# Substitutions in a minibinder against a bacterial PilZ domain-containing protein

The site on this bacterial PilZ domain-containing protein posed a mixed chemical problem: nonpolar side chains from a helix and nearby loops lay among arginines, glutamates and exposed backbone. A binder had to cover the greasy surface without stranding polar groups away from water. Every structure and binding outcome below was computed, and none was measured.

Target sequence: MGNQRESRRCRRFPVKGGVIALDSVYGEIIDMSFGGLSFRYTAYDDMTTEPAEFGIIFGGEELFFDNLPLTNVSDIVIDQEGDGAGEVRRRGMEFGNLVPEQVVTLARFIRQFSLEK

Starting binder sequence: LKNWKKEEREEVSKIILELKDEFSDMNENVKNAFKELVKEAMSLEEYKEKLSEIYEVLEEEEYYELL

Predicted starting complex, target first:
Amino acid sequence: MGNQRESRRCRRFPVKGGVIALDSVYGEIIDMSFGGLSFRYTAYDDMTTEPAEFGIIFGGEELFFDNLPLTNVSDIVIDQEGDGAGEVRRRGMEFGNLVPEQVVTLARFIRQFSLEK
Amino acid sequence: LKNWKKEEREEVSKIILELKDEFSDMNENVKNAFKELVKEAMSLEEYKEKLSEIYEVLEEEEYYELL
Repeated sequence: MGNQRESRRCRRFPVKGGVIALDSVYGEIIDMSFGGLSFRYTAYDDMTTEPAEFGIIFGGEELFFDNLPLTNVSDIVIDQEGDGAGEVRRRGMEFGNLVPEQVVTLARFIRQFSLEK
Repeated sequence: LKNWKKEEREEVSKIILELKDEFSDMNENVKNAFKELVKEAMSLEEYKEKLSEIYEVLEEEEYYELL
């Protein structure tokens, strides 16, 4: 299996405290860049995946985005649920066209929730 | 807004030109934000503040990768 392509110079920042909600799934954000994000979630047999969705993102308890355009890029199994009922997966998504204020908000999110050393 | 003073418009133009040279590889949404925030900002100070928030992320360590 080849590497997932990071298109160009999008720096990825590992983050903690971010939650993303989509129509069919929600999960914990793993990393964020100006080009996209990845998150982990638990999948069960009857879940479906849409190729493009709008996301809602919280940082802590604060709403940061309520209409963030996202396109599915990758989705891989990273672990099994402890009770064996499902899988833990990592989904990578790219942002669609963002309005300028969404880009500013992205920067705020990254600065606030980045795991810096 | 085109209602800014001449000096303020000239400063914004210089900022945009410097950013184009410095960040030619930056993400398209970021490039668009730099250009379009001028239209949405109510003042030069508001523009600079929003620009600074983006720029500080661009200046952090060159990258952290999940590898």

The 67-residue binder met the target through its second and third helices and the loop preceding helix 2. Each variant was made from the current lead, initially the starting design, and compared with it. All substitutions were in the binder.

## Variant 1: A33W/E40Q/E60Y/L66Y

A33 had touched target P100 and V103, E40 had lain against target P100 near E101, and E60 had met target F13. L66 had no steady partner. Where all four were replaced, predicted affinity fell steeply, and no reliable complex was modelled. Tryptophan may have overfilled the space occupied by alanine, but no substitution was isolated.

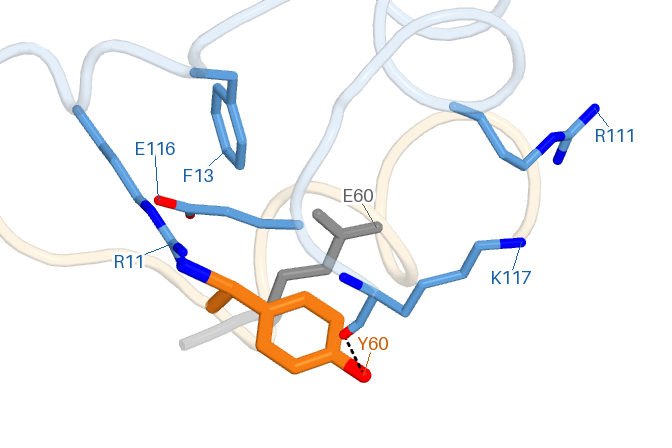
E60Y is shown with target R11, F13 and R111, with the old side chain gray, the new one orange and target residues blue, as in all close-ups. Dashes in these pictures mark polar contacts in a single prediction; the discussion ignores those that don't recur across predictions.

## Variant 2: V30P

V30, early in helix 2, had rested on target F34. Exchanging it for proline brought a large predicted loss of binding. The binder's placement became uncertain, leaving no contacts to explain the result.

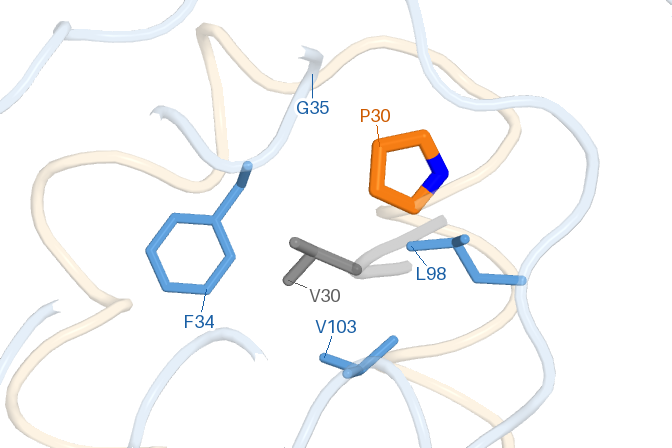
V30P is shown with target F34, G35, L98 and V103.

## Variant 3: N27K/E28F/N29M/Y64M

Loop residue N27 had contacted target C10 and F34, while N29 had touched target L98 and hydrogen-bonded to the backbone of G96 and L98. E28 had only grazed target R8, and Y64 target F13 and K117. The computed verdict was a large loss, with no dependable binding mode. Methionine could not have reproduced the asparagine's hydrogen bonds, one possible cause among several.

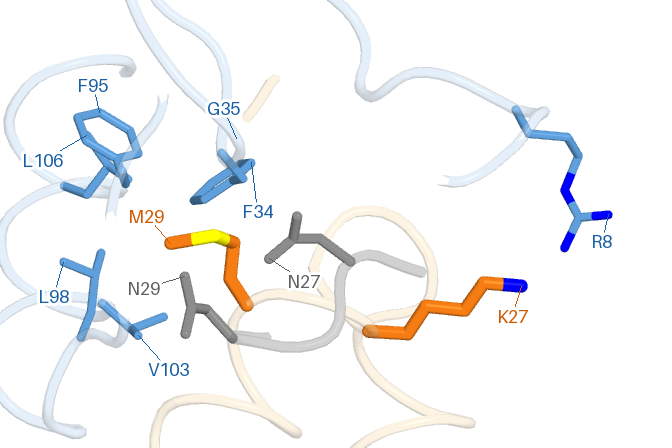
N29M and N27K are shown with target R8, F34, G35, F95 and L98.

## Variant 4: N29F/L37Q

N29 had bonded to the target backbone, and L37, in helix 2, had covered target P100 and V104. The pair of substitutions was expected to lower affinity greatly. No trustworthy complex emerged. Removing a polar amide from one site and adding one to a nonpolar site could each have contributed.

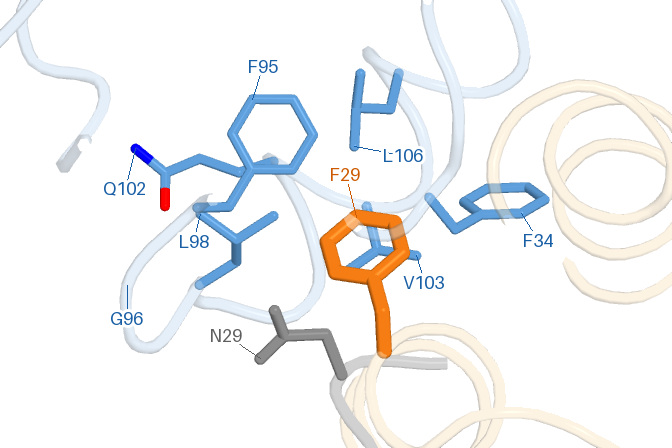
N29F, laid onto the earlier design's pose, is shown with target F95, G96 and L98.

## Variant 5: N29L/V57L/E62M/L66N

Besides the hydrogen-bonding N29, this variant altered V57, which had sat among target F13, F34, A107, I110 and R111. E62 and L66 had no lasting contacts. With these substitutions, modelled affinity dropped sharply and the binding mode was unresolved. Lost hydrogen bonds at 29 or crowding at 57 were both plausible causes.

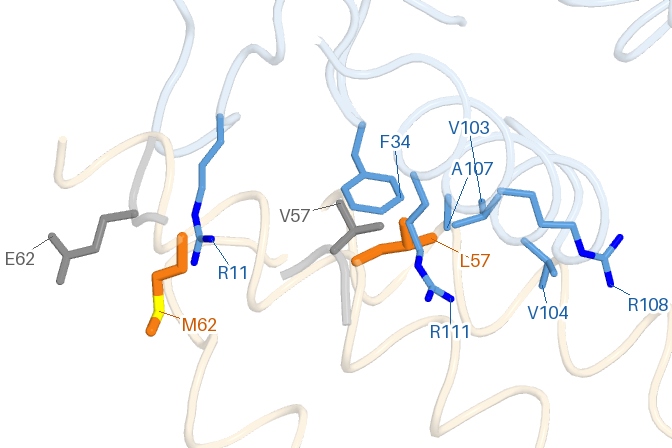
V57L and E62M, laid onto the earlier design's pose, are shown with target R11, F34, A107 and R111.

## Variant 6: I54F/L66I

I54, in helix 3, had fitted against target F34, V103 and V104, whereas L66 lacked a steady contact. Taking on both substitutions left the binder with much weaker predicted binding and no well-defined placement. A rigid aromatic ring may have been too bulky at 54, although this variant did not test it alone.

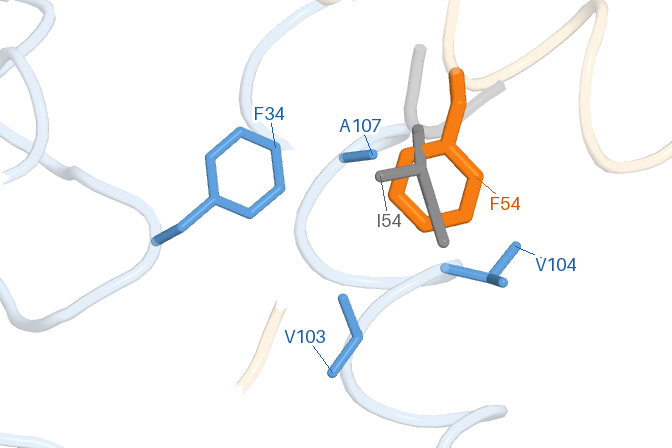
I54F is shown with target F34, V103, V104 and A107.

## Variant 7: I54M

I54, with the same three nonpolar partners, was next replaced on its own. The predicted verdict was a large loss, and no convincing complex formed. Since methionine is also hydrophobic, the site probably depended on the compact, branched shape of isoleucine.

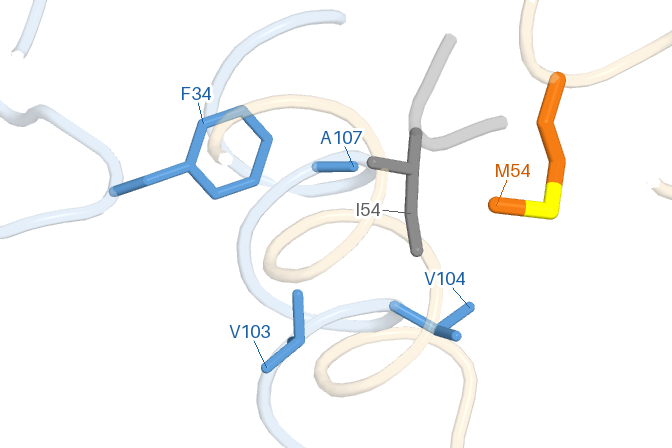
I54M, laid onto the earlier design's pose, is shown with target F34, V103, V104 and A107.

## Variant 8: D25P/E28D/V57S/E62D

Loop residue D25 had formed a salt bridge with target R9, and V57 had occupied the patch around target F13 and F34. E28 had brushed target R8, and E62 had no regular partner. This set was expected to reduce affinity severely, and it yielded no reliable structure of the complex. Serine probably covered the patch poorly, but the loop substitution could also have mattered.

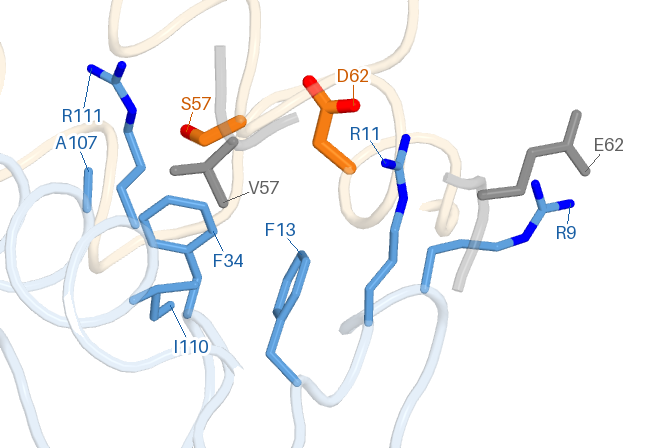
V57S and E62D, laid onto the earlier design's pose, are shown with target F13, F34, A107, I110 and R111.

## Variant 9: L37N

L37 had lain across target P100 and V104. Where asparagine took its place, predicted affinity fell a long way, and the binder could not be placed with confidence. This isolated change suggested that position 37 needed nonpolar surface, consistent with the earlier variant containing L37Q.

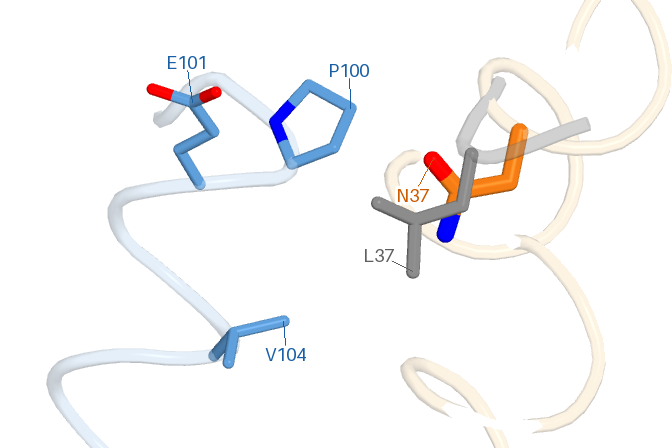
L37N is shown with target P100, E101 and V104.

## Variant 10: E53D/L66I

E53, in helix 3, had formed a salt bridge with target R108, and L66 had made no steady contact. Adopting both substitutions produced essentially no change in predicted binding, so the current lead was kept. D53 paired with target R108 and R111, suggesting that the flexible arginines accommodated a shorter acid. I66 remained unengaged, and its tolerance here pointed to I54F as the likelier problem in variant 6.

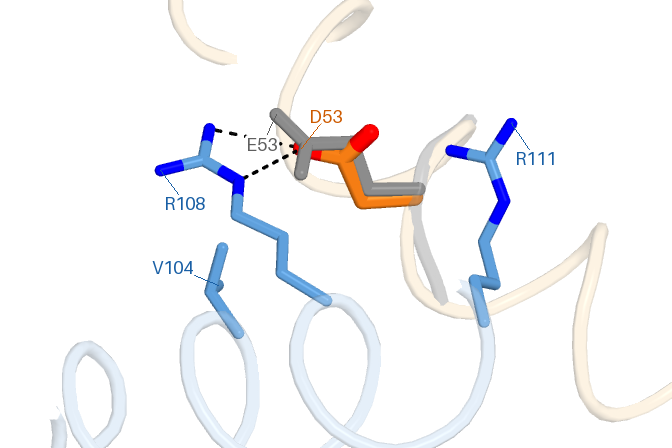
E53D is shown with target V104, R108 and R111.

## Variant 11: N27A/E36F/E56D/E65H

N27 had touched target C10 and F34, E36 had met target P100, and E56 had formed a salt bridge with target R111. E65 had no stable partner. The modelled verdict was a large loss, without a credible binding mode. Alanine may have left the target loops less well covered, but the four effects could not be separated.

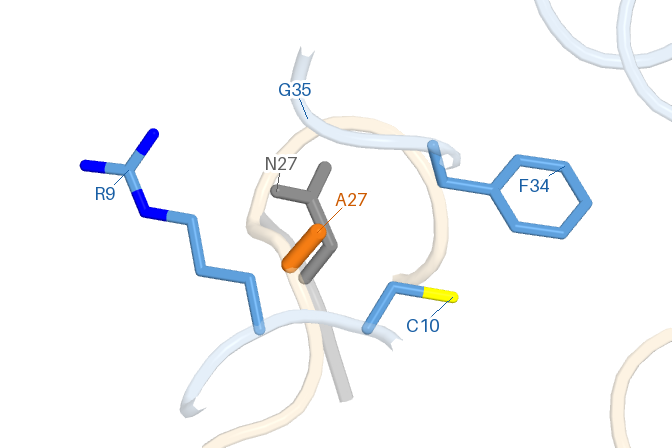
N27A is shown with target R9, C10, F34 and G35.

## Variant 12: E60W

E60, in helix 3, had touched only target F13. Tryptophan there was expected to leave affinity about the same, and it was not carried forward. W60 reached target F13, I110, R111 and K117, and binder E53 gained a salt bridge to R111. The position evidently had room for a large ring, but broader contact brought no clear predicted benefit.

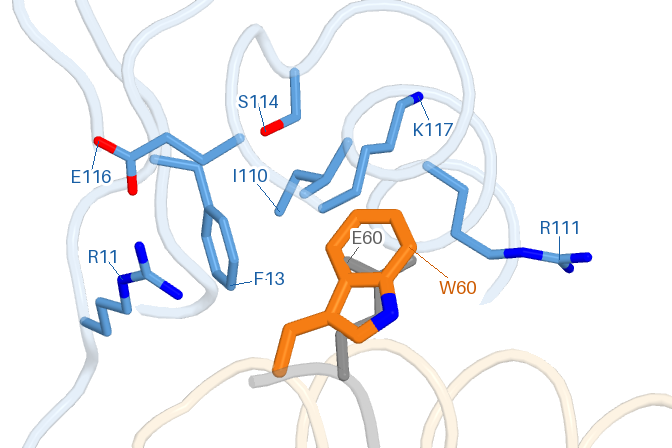
E60W is shown with target F13, I110, R111 and K117.

## Variant 13: S24P/N27H/N29Q/E60M

S24 had lacked a steady contact, N27 had met target C10 and F34, N29 had bonded to the target backbone, and E60 had touched target F13. Where all four were substituted, predicted affinity climbed, and this variant became the current lead.

H27 added target G35 to its contacts, and Q29 preserved the hydrogen bonds to target G96 and L98. M60 lay against target F13 and R111, and its backbone hydrogen-bonded to target R11. P24 stayed unengaged, while binder A33 lost target P100 and binder L58 lost target F34. Fuller coverage or a stiffer binder loop may have helped, but no single substitution could be credited.

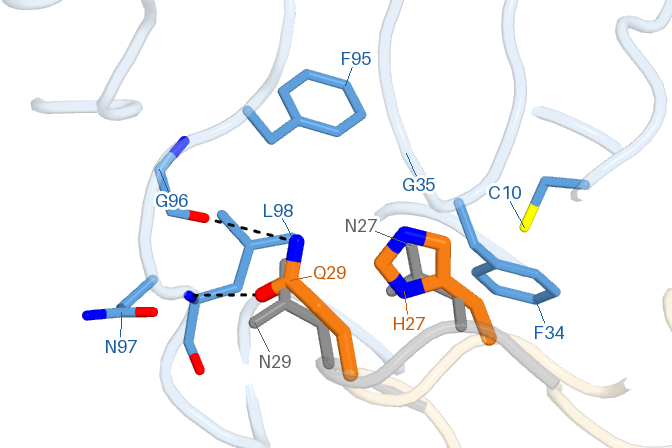
N29Q and N27H are shown with target C10, F34, G35, G96 and L98.

## Variant 14: K14R

K14, in helix 1, had no persistent contact with the target. Swapping it for arginine left predicted binding about level, and the change was not retained. R14 was likewise unengaged, as suited a conservative exchange outside the interface.

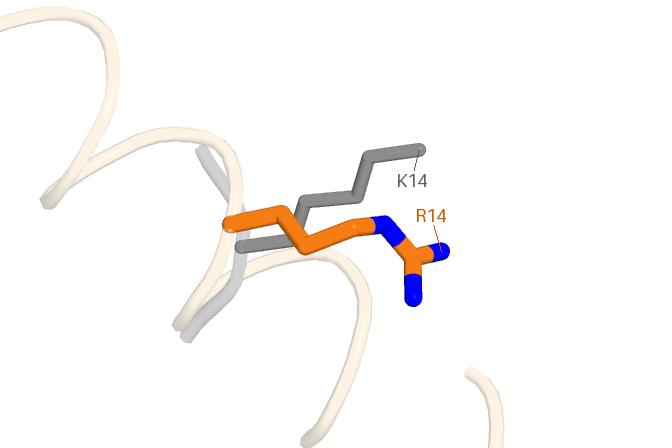
K14R is shown, with no target residue close enough to be drawn.

## Variant 15: E40W

E40, in helix 2, had rested against target P100. The computed verdict on tryptophan was a large loss. W40 contacted target V99, P100 and E101, and binder E46 moved near the like-charged E101. The ring may have displaced the binder unfavorably, though the contacts gave no clear explanation.

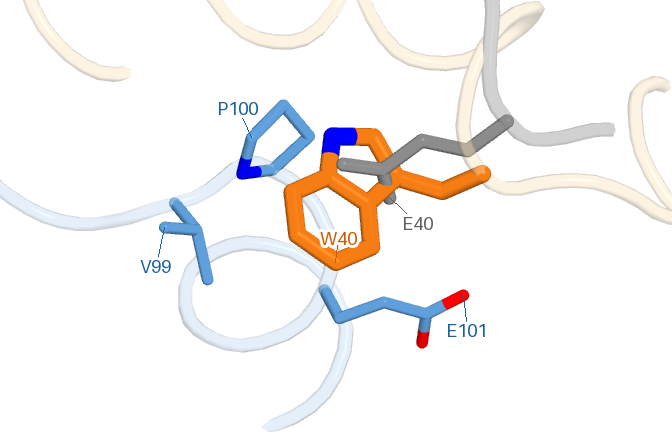
E40W is shown with target V99, P100 and E101.

## Variant 16: V30P

V30 still touched target F34, now in a binder carrying S24P/N27H/N29Q/E60M. Proline was expected to raise affinity, and the variant became the current lead. P30 kept the F34 contact, binder L58 and E61 also engaged F34, and binder A33 regained target P100. Proline is often accommodated near the start of a helix, and the contrast with variant 2 suggested that its fit depended on the surrounding sequence, perhaps the altered residues just before it.

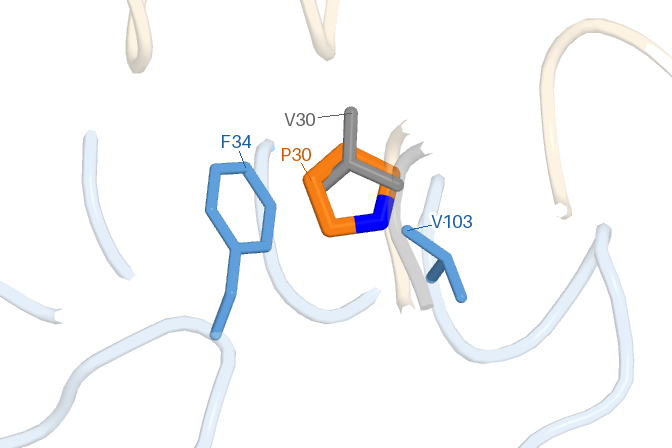
V30P is shown with target F34 and V103.

## Variant 17: E40V/E56K

E40 had contacted target P100, and E56 had formed a salt bridge with target R111. With both replaced, modelled affinity rose, and the pair was carried into the current lead. V40 only skimmed P100, which binder A33 no longer touched. K56 lay against R111 despite their like charges, and binder E46 approached target E101. These contacts did not explain the gain, and neither substitution was tested alone.

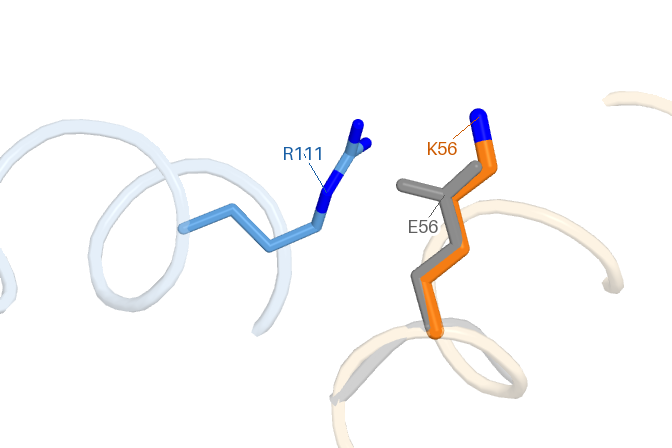
E56K is shown with target R111.

## Variant 18: Q29I/K50N/E61I/Y64W

Q29 had bonded to the backbone of target G96 and L98, and K50 had touched target V104 and formed a salt bridge with E101. E61 had contacted target R11, F13 and F34, while Y64 had met target R11 and E116 and hydrogen-bonded to the K117 backbone. Taking on all four substitutions caused a large loss of predicted binding, with no dependable complex. Several polar interactions were probably forfeited together, and the current lead was retained.

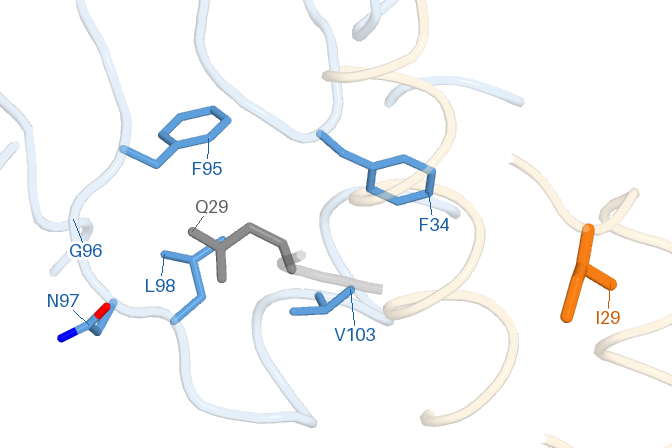
Q29I, laid onto the earlier design's pose, is shown with target F95, G96, N97 and L98.

## The best design and the preferences of the site

Variant 17 was the best design overall. It carried S24P/N27H/N29Q/V30P/E40V/E56K/E60M, had a confidently modelled interface and was predicted to bind far better than the starting design.

Final binder sequence: LKNWKKEEREEVSKIILELKDEFPDMHEQPKNAFKELVKVAMSLEEYKEKLSEIYKVLEMEEYYELL

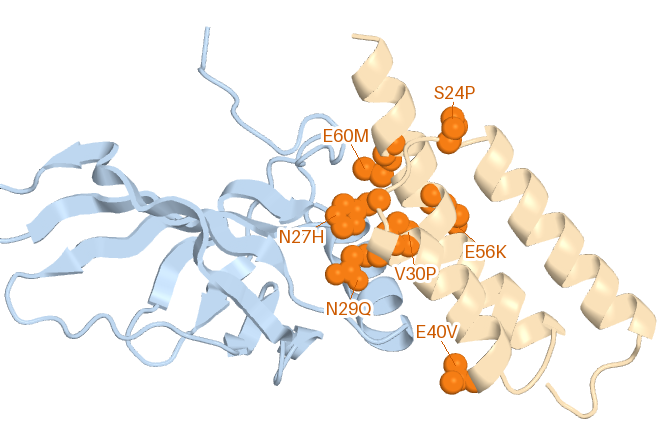
The final complex is shown with the target pale blue, the binder pale orange and side chains that differ from the start as orange spheres.

The predictions favored a closely fitted aliphatic center: binder L37 over target P100 and V104, I54 against target F34, V103 and V104, and V57 between target F13, F34 and the helix bearing A107. The evidence was most direct at 37 and 54, where single substitutions sufficed for large predicted losses. Position 29 appeared to need an amide that could bond to the backbone of target G96 and L98. Every variant with a nonpolar residue there fared badly, although each had other changes.

Around this center, the favored design placed binder H27 and P30 against target F34, and M60 against target F13, with proline helping only in the revised sequence. It also paired binder K50 with target E101 and binder E53 with target R111, while the salt bridge from position 56 was dispensable. The predictions argued against a polar residue at 37, a differently shaped hydrophobe at 54, tryptophan at 40, and adding bulk merely to touch more of the target.